Researcher: A lysine on a target helix sits among aromatic, aliphatic and polar side chains from our 73-residue minibinder. The target is an SCP2 sterol-binding domain-containing protein from Actinomycetes.

Target sequence: MTTKPAADEMFRFIGSTFEAARSDEAILAKMKGLQGTMKVITTDPDGVLIIDMATQEAREGSAEEEADATLRMSTTAANLFWQGELNLLASMTRGLVRVQGKKSLIVRVLPIATKLFPLYVQTVTDAGREDLLVEKPSPASA

Starting binder: SEENDEKIAEAEDRYLDTGKDPRAGYYVERALGAPDPAERRRWAEQGLDYFDSLPEERQDPNLLRLLALLIAQ

Structure prediction before any mutation:
Amino acid sequence: MTTKPAADEMFRFIGSTFEAARSDEAILAKMKGLQGTMKVITTDPDGVLIIDMATQEAREGSAEEEADATLRMSTTAANLFWQGELNLLASMTRGLVRVQGKKSLIVRVLPIATKLFPLYVQTVTDAGREDLLVEKPSPASA
Amino acid sequence: SEENDEKIAEAEDRYLDTGKDPRAGYYVERALGAPDPAERRRWAEQGLDYFDSLPEERQDPNLLRLLALLIAQ
């Protein structure tokens, strides 16, 4: 069973993921031109993250802040998403992720978000929190 | 790409079965018939703009997923 990240860990892991993305010329080029803000409200543990696509930054926010899209999900679901283990749109139809506001923003950023998944995994690994990652089959065993 | 094409076809079938918005259908058909990914994305993005303009009760999640698959090409 995977443990859960603390709320402050999620802020740090996702913030560091965007920091790494801004330092990678190829990834940064893919993020250029994006606009909009996303508010992610997580539960168990509770947290609020603001992601600004125009600045490519993620920070702690408040539930009352305005954003172009608001996403609601468990912290477990957020951790799975950022490692590429959760289909966000399917989760929306299943009620595991709820979105209010500009749903098109989610669709436009998803192809770029998938380029960030390896950076998130590396950030979690560098923090010594491999216990949060879904175990994958070894290439040698295949 | 074969997997993605199969997912697109499946999503299209589900969308068409649910009593569709003809304007949304137009954007989807133009994206599906587009000769290259940039044109496909352009039509799908117009579909997304239209999607956002609909009241929430008319925002079919199957349509949203189909548009997302078309843009991801």

Modeller: That lysine is K103. The site also includes the target's L89, M92, T93, K102, S104, V107, R108 and P111, all helical except K102. Residues numbered 73 or below here belong to the binder. All structures and binding outcomes we discuss are computed, not measured.

Researcher: Binder I71, on helix 4, only grazes the target's V107. What does I71F do?

Modeller: Predicted binding is much stronger. F71 rests against V107, R108 and P111, probably because its ring reaches surface that isoleucine cannot. This design becomes the template, the best so far, on which further swaps are made.

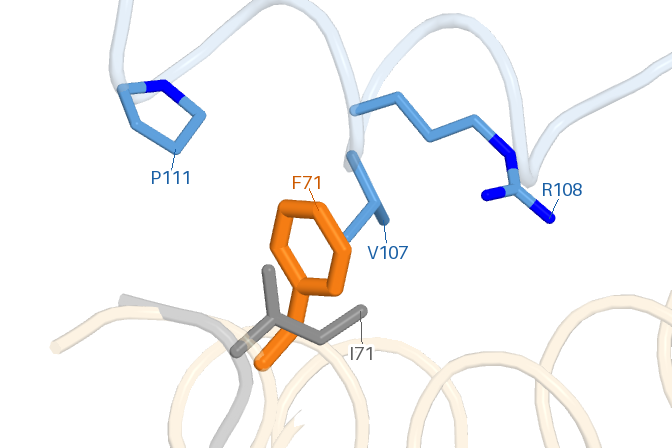
I71F beside V107, R108 and P111, with the old side chain gray, the new one orange and target residues blue. These views use one predicted model apiece and draw its polar contacts as dashes; the text goes by what most predictions agree on, which may be fewer bonds.

Researcher: D52, on helix 3, touches K102 and S104, and hydrogen bonds to the S104 side chain and the K103 and S104 backbone. How does D52T fare?

Modeller: Predicted affinity decreases sharply, and no reliable pose emerges. A carboxylate suits backbone amides and a serine hydroxyl, and threonine probably cannot reproduce that network. D52 stays.

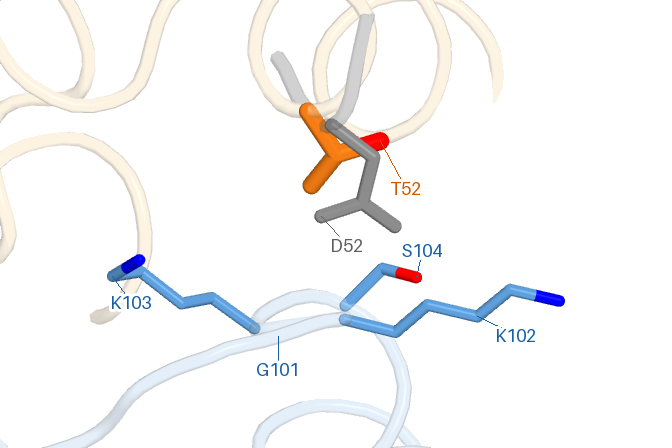
D52T laid onto the template's pose, near target G101, K102, K103 and S104.

Researcher: Q59, in a binder loop, lies against K103 and hydrogen bonds to it. What about Q59M?

Modeller: It is strongly disfavored by the calculation, with no dependable placement of the binder. Methionine has similar length but no amide oxygen for the lysine, which may be the trouble.

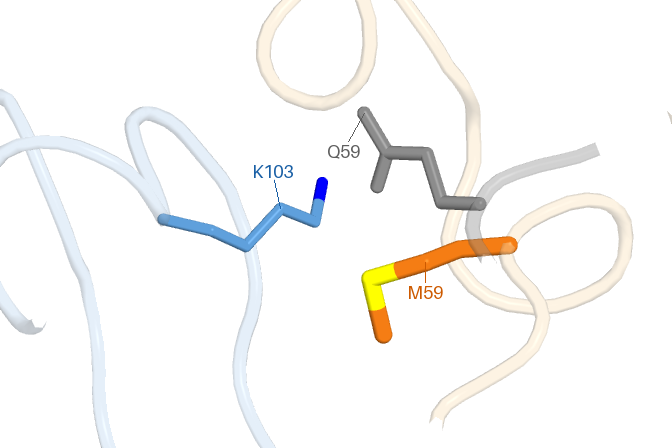
Q59M beside target K103.

Researcher: F51, on helix 3, also leans on K103. And F51W?

Modeller: The modelled interface deteriorates badly. W51 still touches K103, but that lysine loses its hydrogen bond with Q59, its backbone bond with D52 and its contact with L64. The larger ring seems to disturb its neighbours, so the template keeps F51.

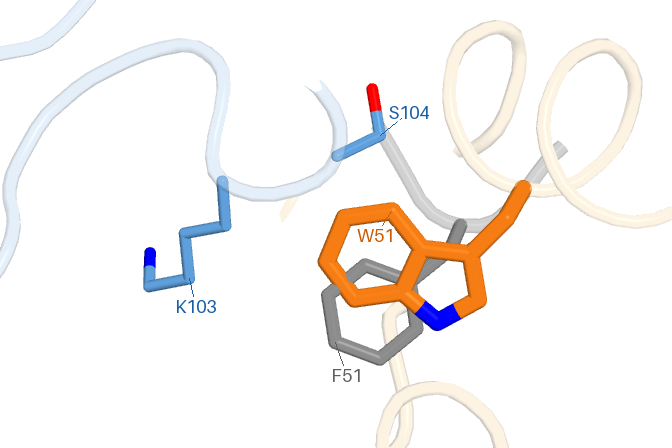
F51W beside target K103 and S104.

Researcher: L48 on helix 3 contacts S104 and V107, loop residue E56 forms a salt bridge with K103, and L64 on helix 4 meets M92, K103 and V107. What comes of L48I+E56A+L64N?

Modeller: Predicted binding is far weaker, and the pose is uncertain. Alanine removes a charge, asparagine puts a polar group against nonpolar surface, and isoleucine changes the branching. Any of these could contribute.

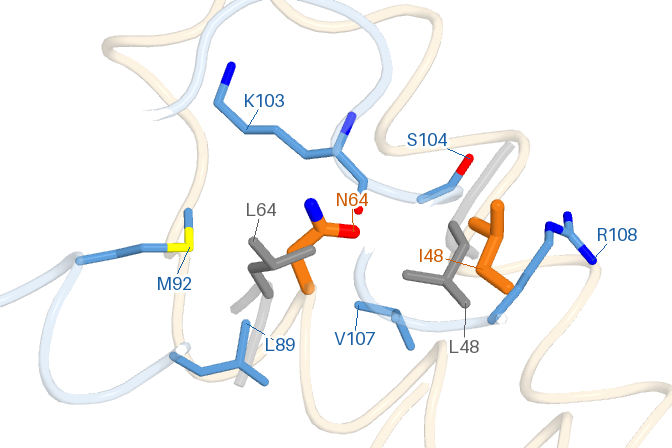
L48I and L64N laid onto the template's pose, near target M92, K103, S104 and V107.

Researcher: Take E45Y+R65W+F71V. E45, on helix 3, makes a salt bridge with R108; R65, on helix 4, brushes L89; F71 covers V107, R108 and P111.

Modeller: That combination is predicted to diminish binding greatly. Y45 lies against R108 and W65 against L89, while V71 reaches only V107. The new aromatic contacts apparently fail to repay the lost charge pair and ring at 71.

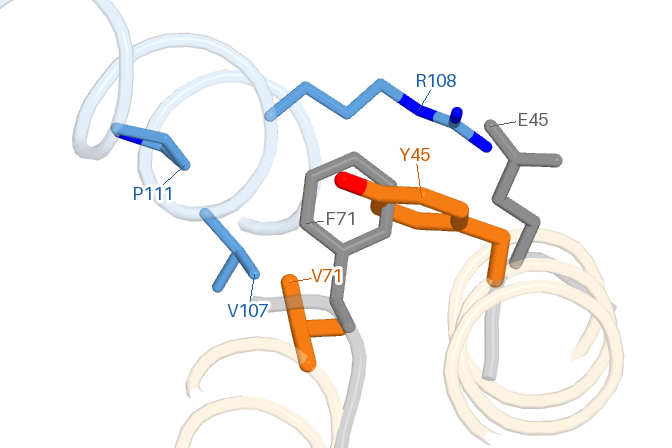
F71V and E45Y with target V107, R108 and P111.

Researcher: D49, on helix 3, also pairs with R108. What happens with D49Y+E56W+F71W, which also changes the E56 bridge to K103 and the ring over V107, R108 and P111?

Modeller: Predicted affinity falls steeply, leaving no trustworthy pose. Replacing acids with bulky aromatics plausibly suits this positively charged site poorly. Tryptophan at 71 cannot be judged separately.

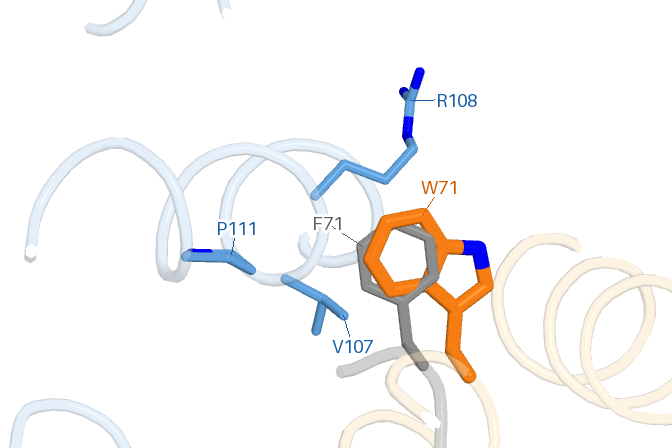
F71W beside target V107, R108 and P111.

Researcher: How about E45N+Q59D+L64M? E45 pairs with R108, Q59 bonds to K103, and L64 touches M92, K103 and V107.

Modeller: The calculation disfavors it heavily, and the binder sits differently. N45 only skims V107, D59 has no consistent target contact, and M64 keeps just M92. Aspartate could attract a lysine, but may be too short here, although the shifted pose obscures individual effects.

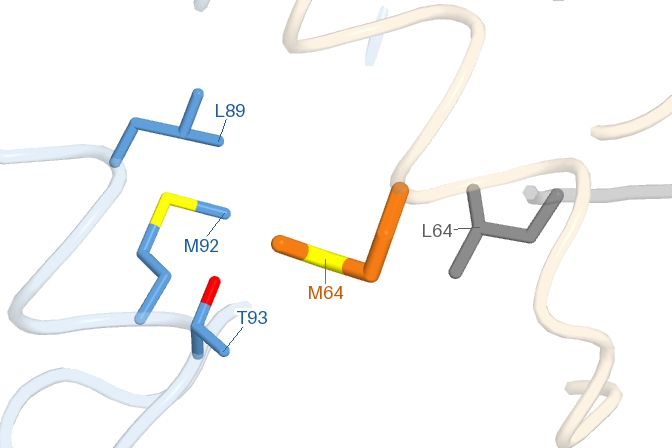
L64M with the old binder laid onto the new pose, near target L89, M92 and T93.

Researcher: E56D+L64M+F71V alters the salt bridge to K103, the leucine against M92, K103 and V107, and the ring reaching P111. Where does that leave binding?

Modeller: Much weaker in the prediction, with no settled pose. The acid is shorter, methionine is more flexible and valine is smaller, so looser contacts may add up. The template is unchanged.

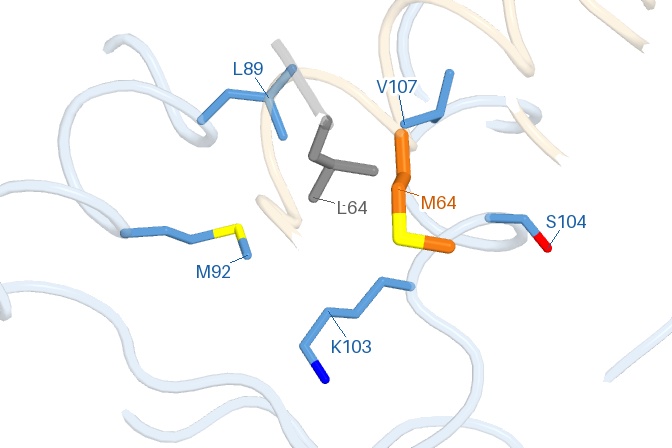
L64M laid onto the template's pose, near target M92, K103 and V107.

Researcher: And E45R+L48P+L64H? E45 is paired with R108, and both leucines touch V107, with L48 also on S104 and L64 on M92 and K103.

Modeller: The modelled interface deteriorates severely, and the binder's position is unresolved. Arginine could repel R108, proline could distort helix 3, and histidine is more polar than leucine. This design cannot separate them.

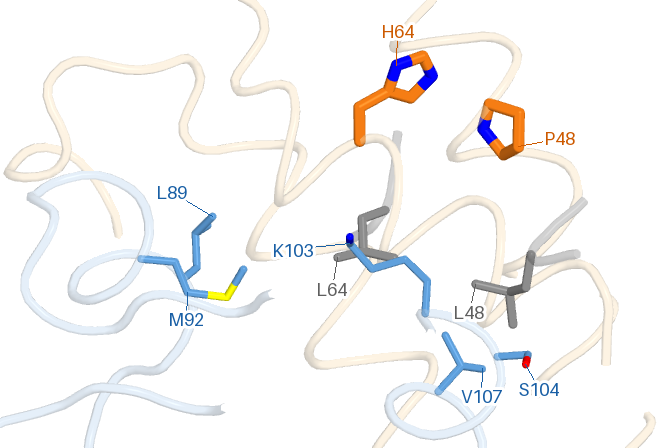
L64H and L48P near target M92, K103, S104 and V107.

Researcher: Back at Q59, with its hydrogen bond to K103, what does Q59W give?

Modeller: A large decrease in predicted affinity, without a credible pose. Tryptophan offers plenty of surface but, like methionine, lacks an oxygen to accept the lysine's hydrogen bond.

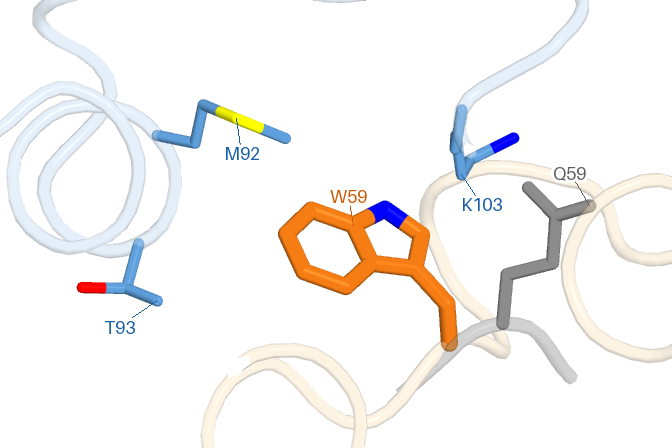
Q59W near target M92, T93 and K103.

Researcher: Consider E56R+L64F+R65A. E56 pairs with K103, L64 sits against M92, K103 and V107, and R65 is at the edge of L89.

Modeller: It is predicted to diminish binding sharply, and no clear pose results. Arginine puts a positive charge near K103, and phenylalanine may crowd the leucine's space. Both are inferences, and R65A's share is unknown.

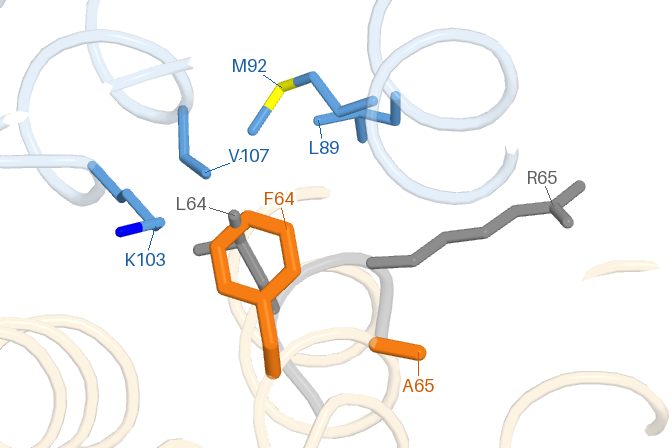
L64F and R65A near target L89, M92, K103 and V107.

Researcher: What if Q59V replaces the glutamine that touches and bonds to K103?

Modeller: Predicted binding is far weaker. V59 touches K103 without a hydrogen bond. E56 gains a bond to the target's G101 backbone and A68 meets L89, but F51 loses K103, D52 its packing on S104, and L64 loses V107. Taken together, the swaps at 59 suggest that both glutamine's reach and its amide matter.

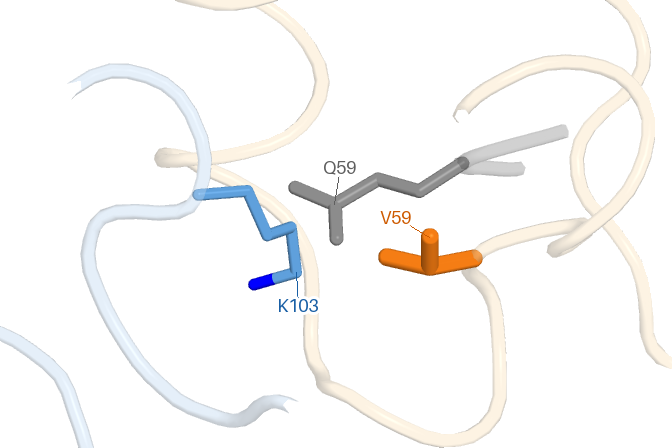
Q59V beside target K103.

Researcher: In E45D+F51L+A68P, the old residues are E45, bridging to R108, F51, lying on K103, and A68, touching V107 from helix 4. What is the verdict?

Modeller: It is strongly disfavored by the calculation and yields no reliable pose. Proline may disrupt helix 4 and leucine may cover K103 less well, while aspartate retains the charge. None is tested alone.

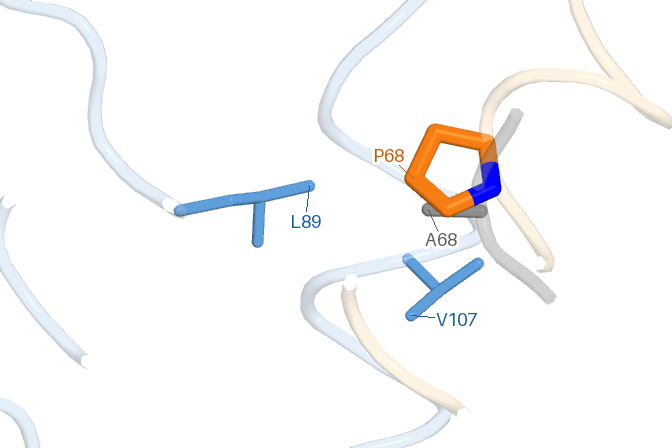
A68P near target L89 and V107.

Researcher: What about G25N+E45D+R65Q? G25, on helix 2, has no regular target contact, E45 pairs with R108, and R65 grazes L89.

Modeller: Predicted affinity increases, and this design becomes the template. D45 keeps the salt bridge and adds a hydrogen bond involving backbone with R108. L48 now touches R108 too, though F71 loses V107. N25 makes no consistent contact, and Q65 still only grazes L89. A closer fit around R108 is plausible, as is a benefit from less positive charge, but no single swap earns the credit.

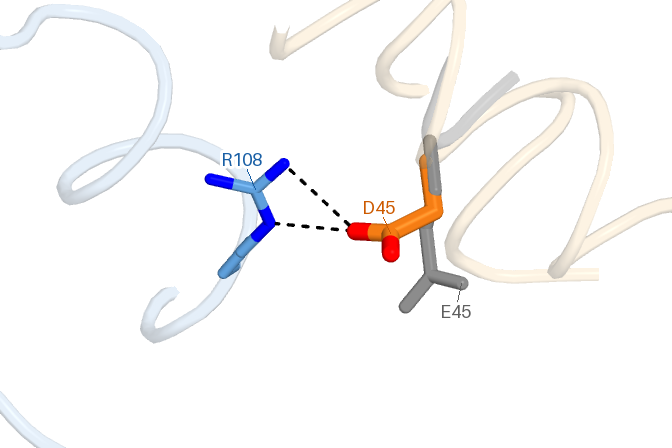
E45D beside target R108.

Researcher: On this template, L48 contacts S104, V107 and R108, F51 lies on K103, and L64 touches K103 and V107. How does L48F+F51R+L64G do?

Modeller: The modelled interface deteriorates greatly, with no convincing pose. Phenylalanine adds bulk, arginine brings like charge to K103, and glycine removes a side chain and may loosen the helix. Together they probably spoil the nonpolar packing, and the template stands.

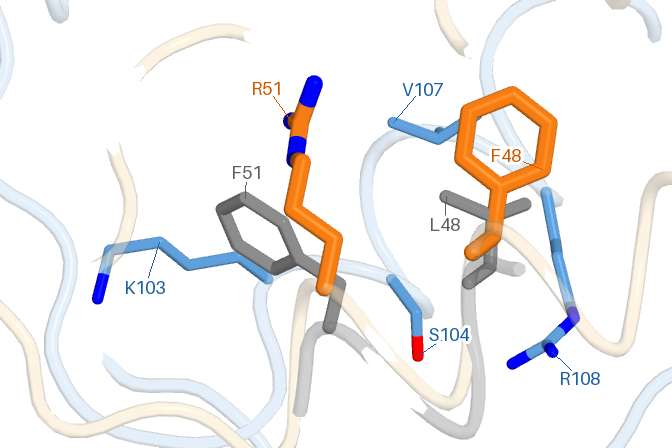
L48F and F51R laid onto the template's pose, near target K103, S104, V107 and R108.

Researcher: Which design is best overall?

Modeller: The one carrying G25N+E45D+R65Q+I71F. Its predicted binding is much stronger than the starting binder's, and its interface is modelled with confidence.

Final binder: SEENDEKIAEAEDRYLDTGKDPRANYYVERALGAPDPAERRRWADQGLDYFDSLPEERQDPNLLQLLALLFAQ

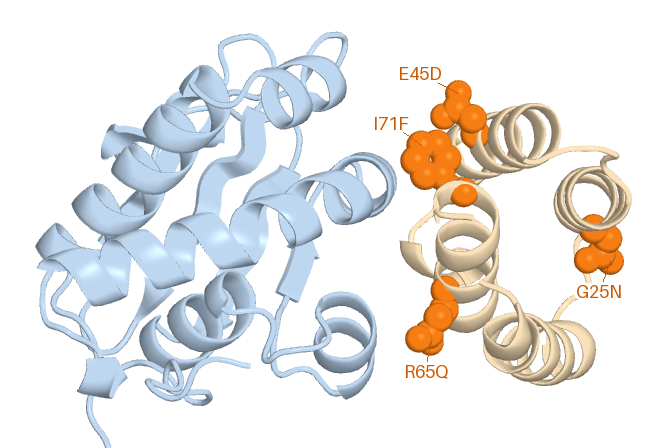
The final complex, with the target pale blue, the binder pale orange and side chains that differ from the start as orange spheres.

Researcher: So what does this target want from a binder?

Modeller: The predictions favor acids at binder positions 45 and 49 facing target R108, aspartate at 52 for S104 and the neighbouring backbone, and glutamine at 59 for K103. Around these they favor fitted nonpolar groups: phenylalanine at 51 on K103, phenylalanine at 71 on R108 and P111, and L48, L64 and A68 around V107.

Single swaps give the clearest support for F51, D52, Q59 and F71. The case for the others, and for keeping E56 acidic, rests on contacts and combined swaps. The calculations argue against enlarging F51 or giving up the hydrogen bonds at 52 and 59. More tentatively, they disfavor positive charges facing K103 or R108, and proline or glycine in the contacting helices.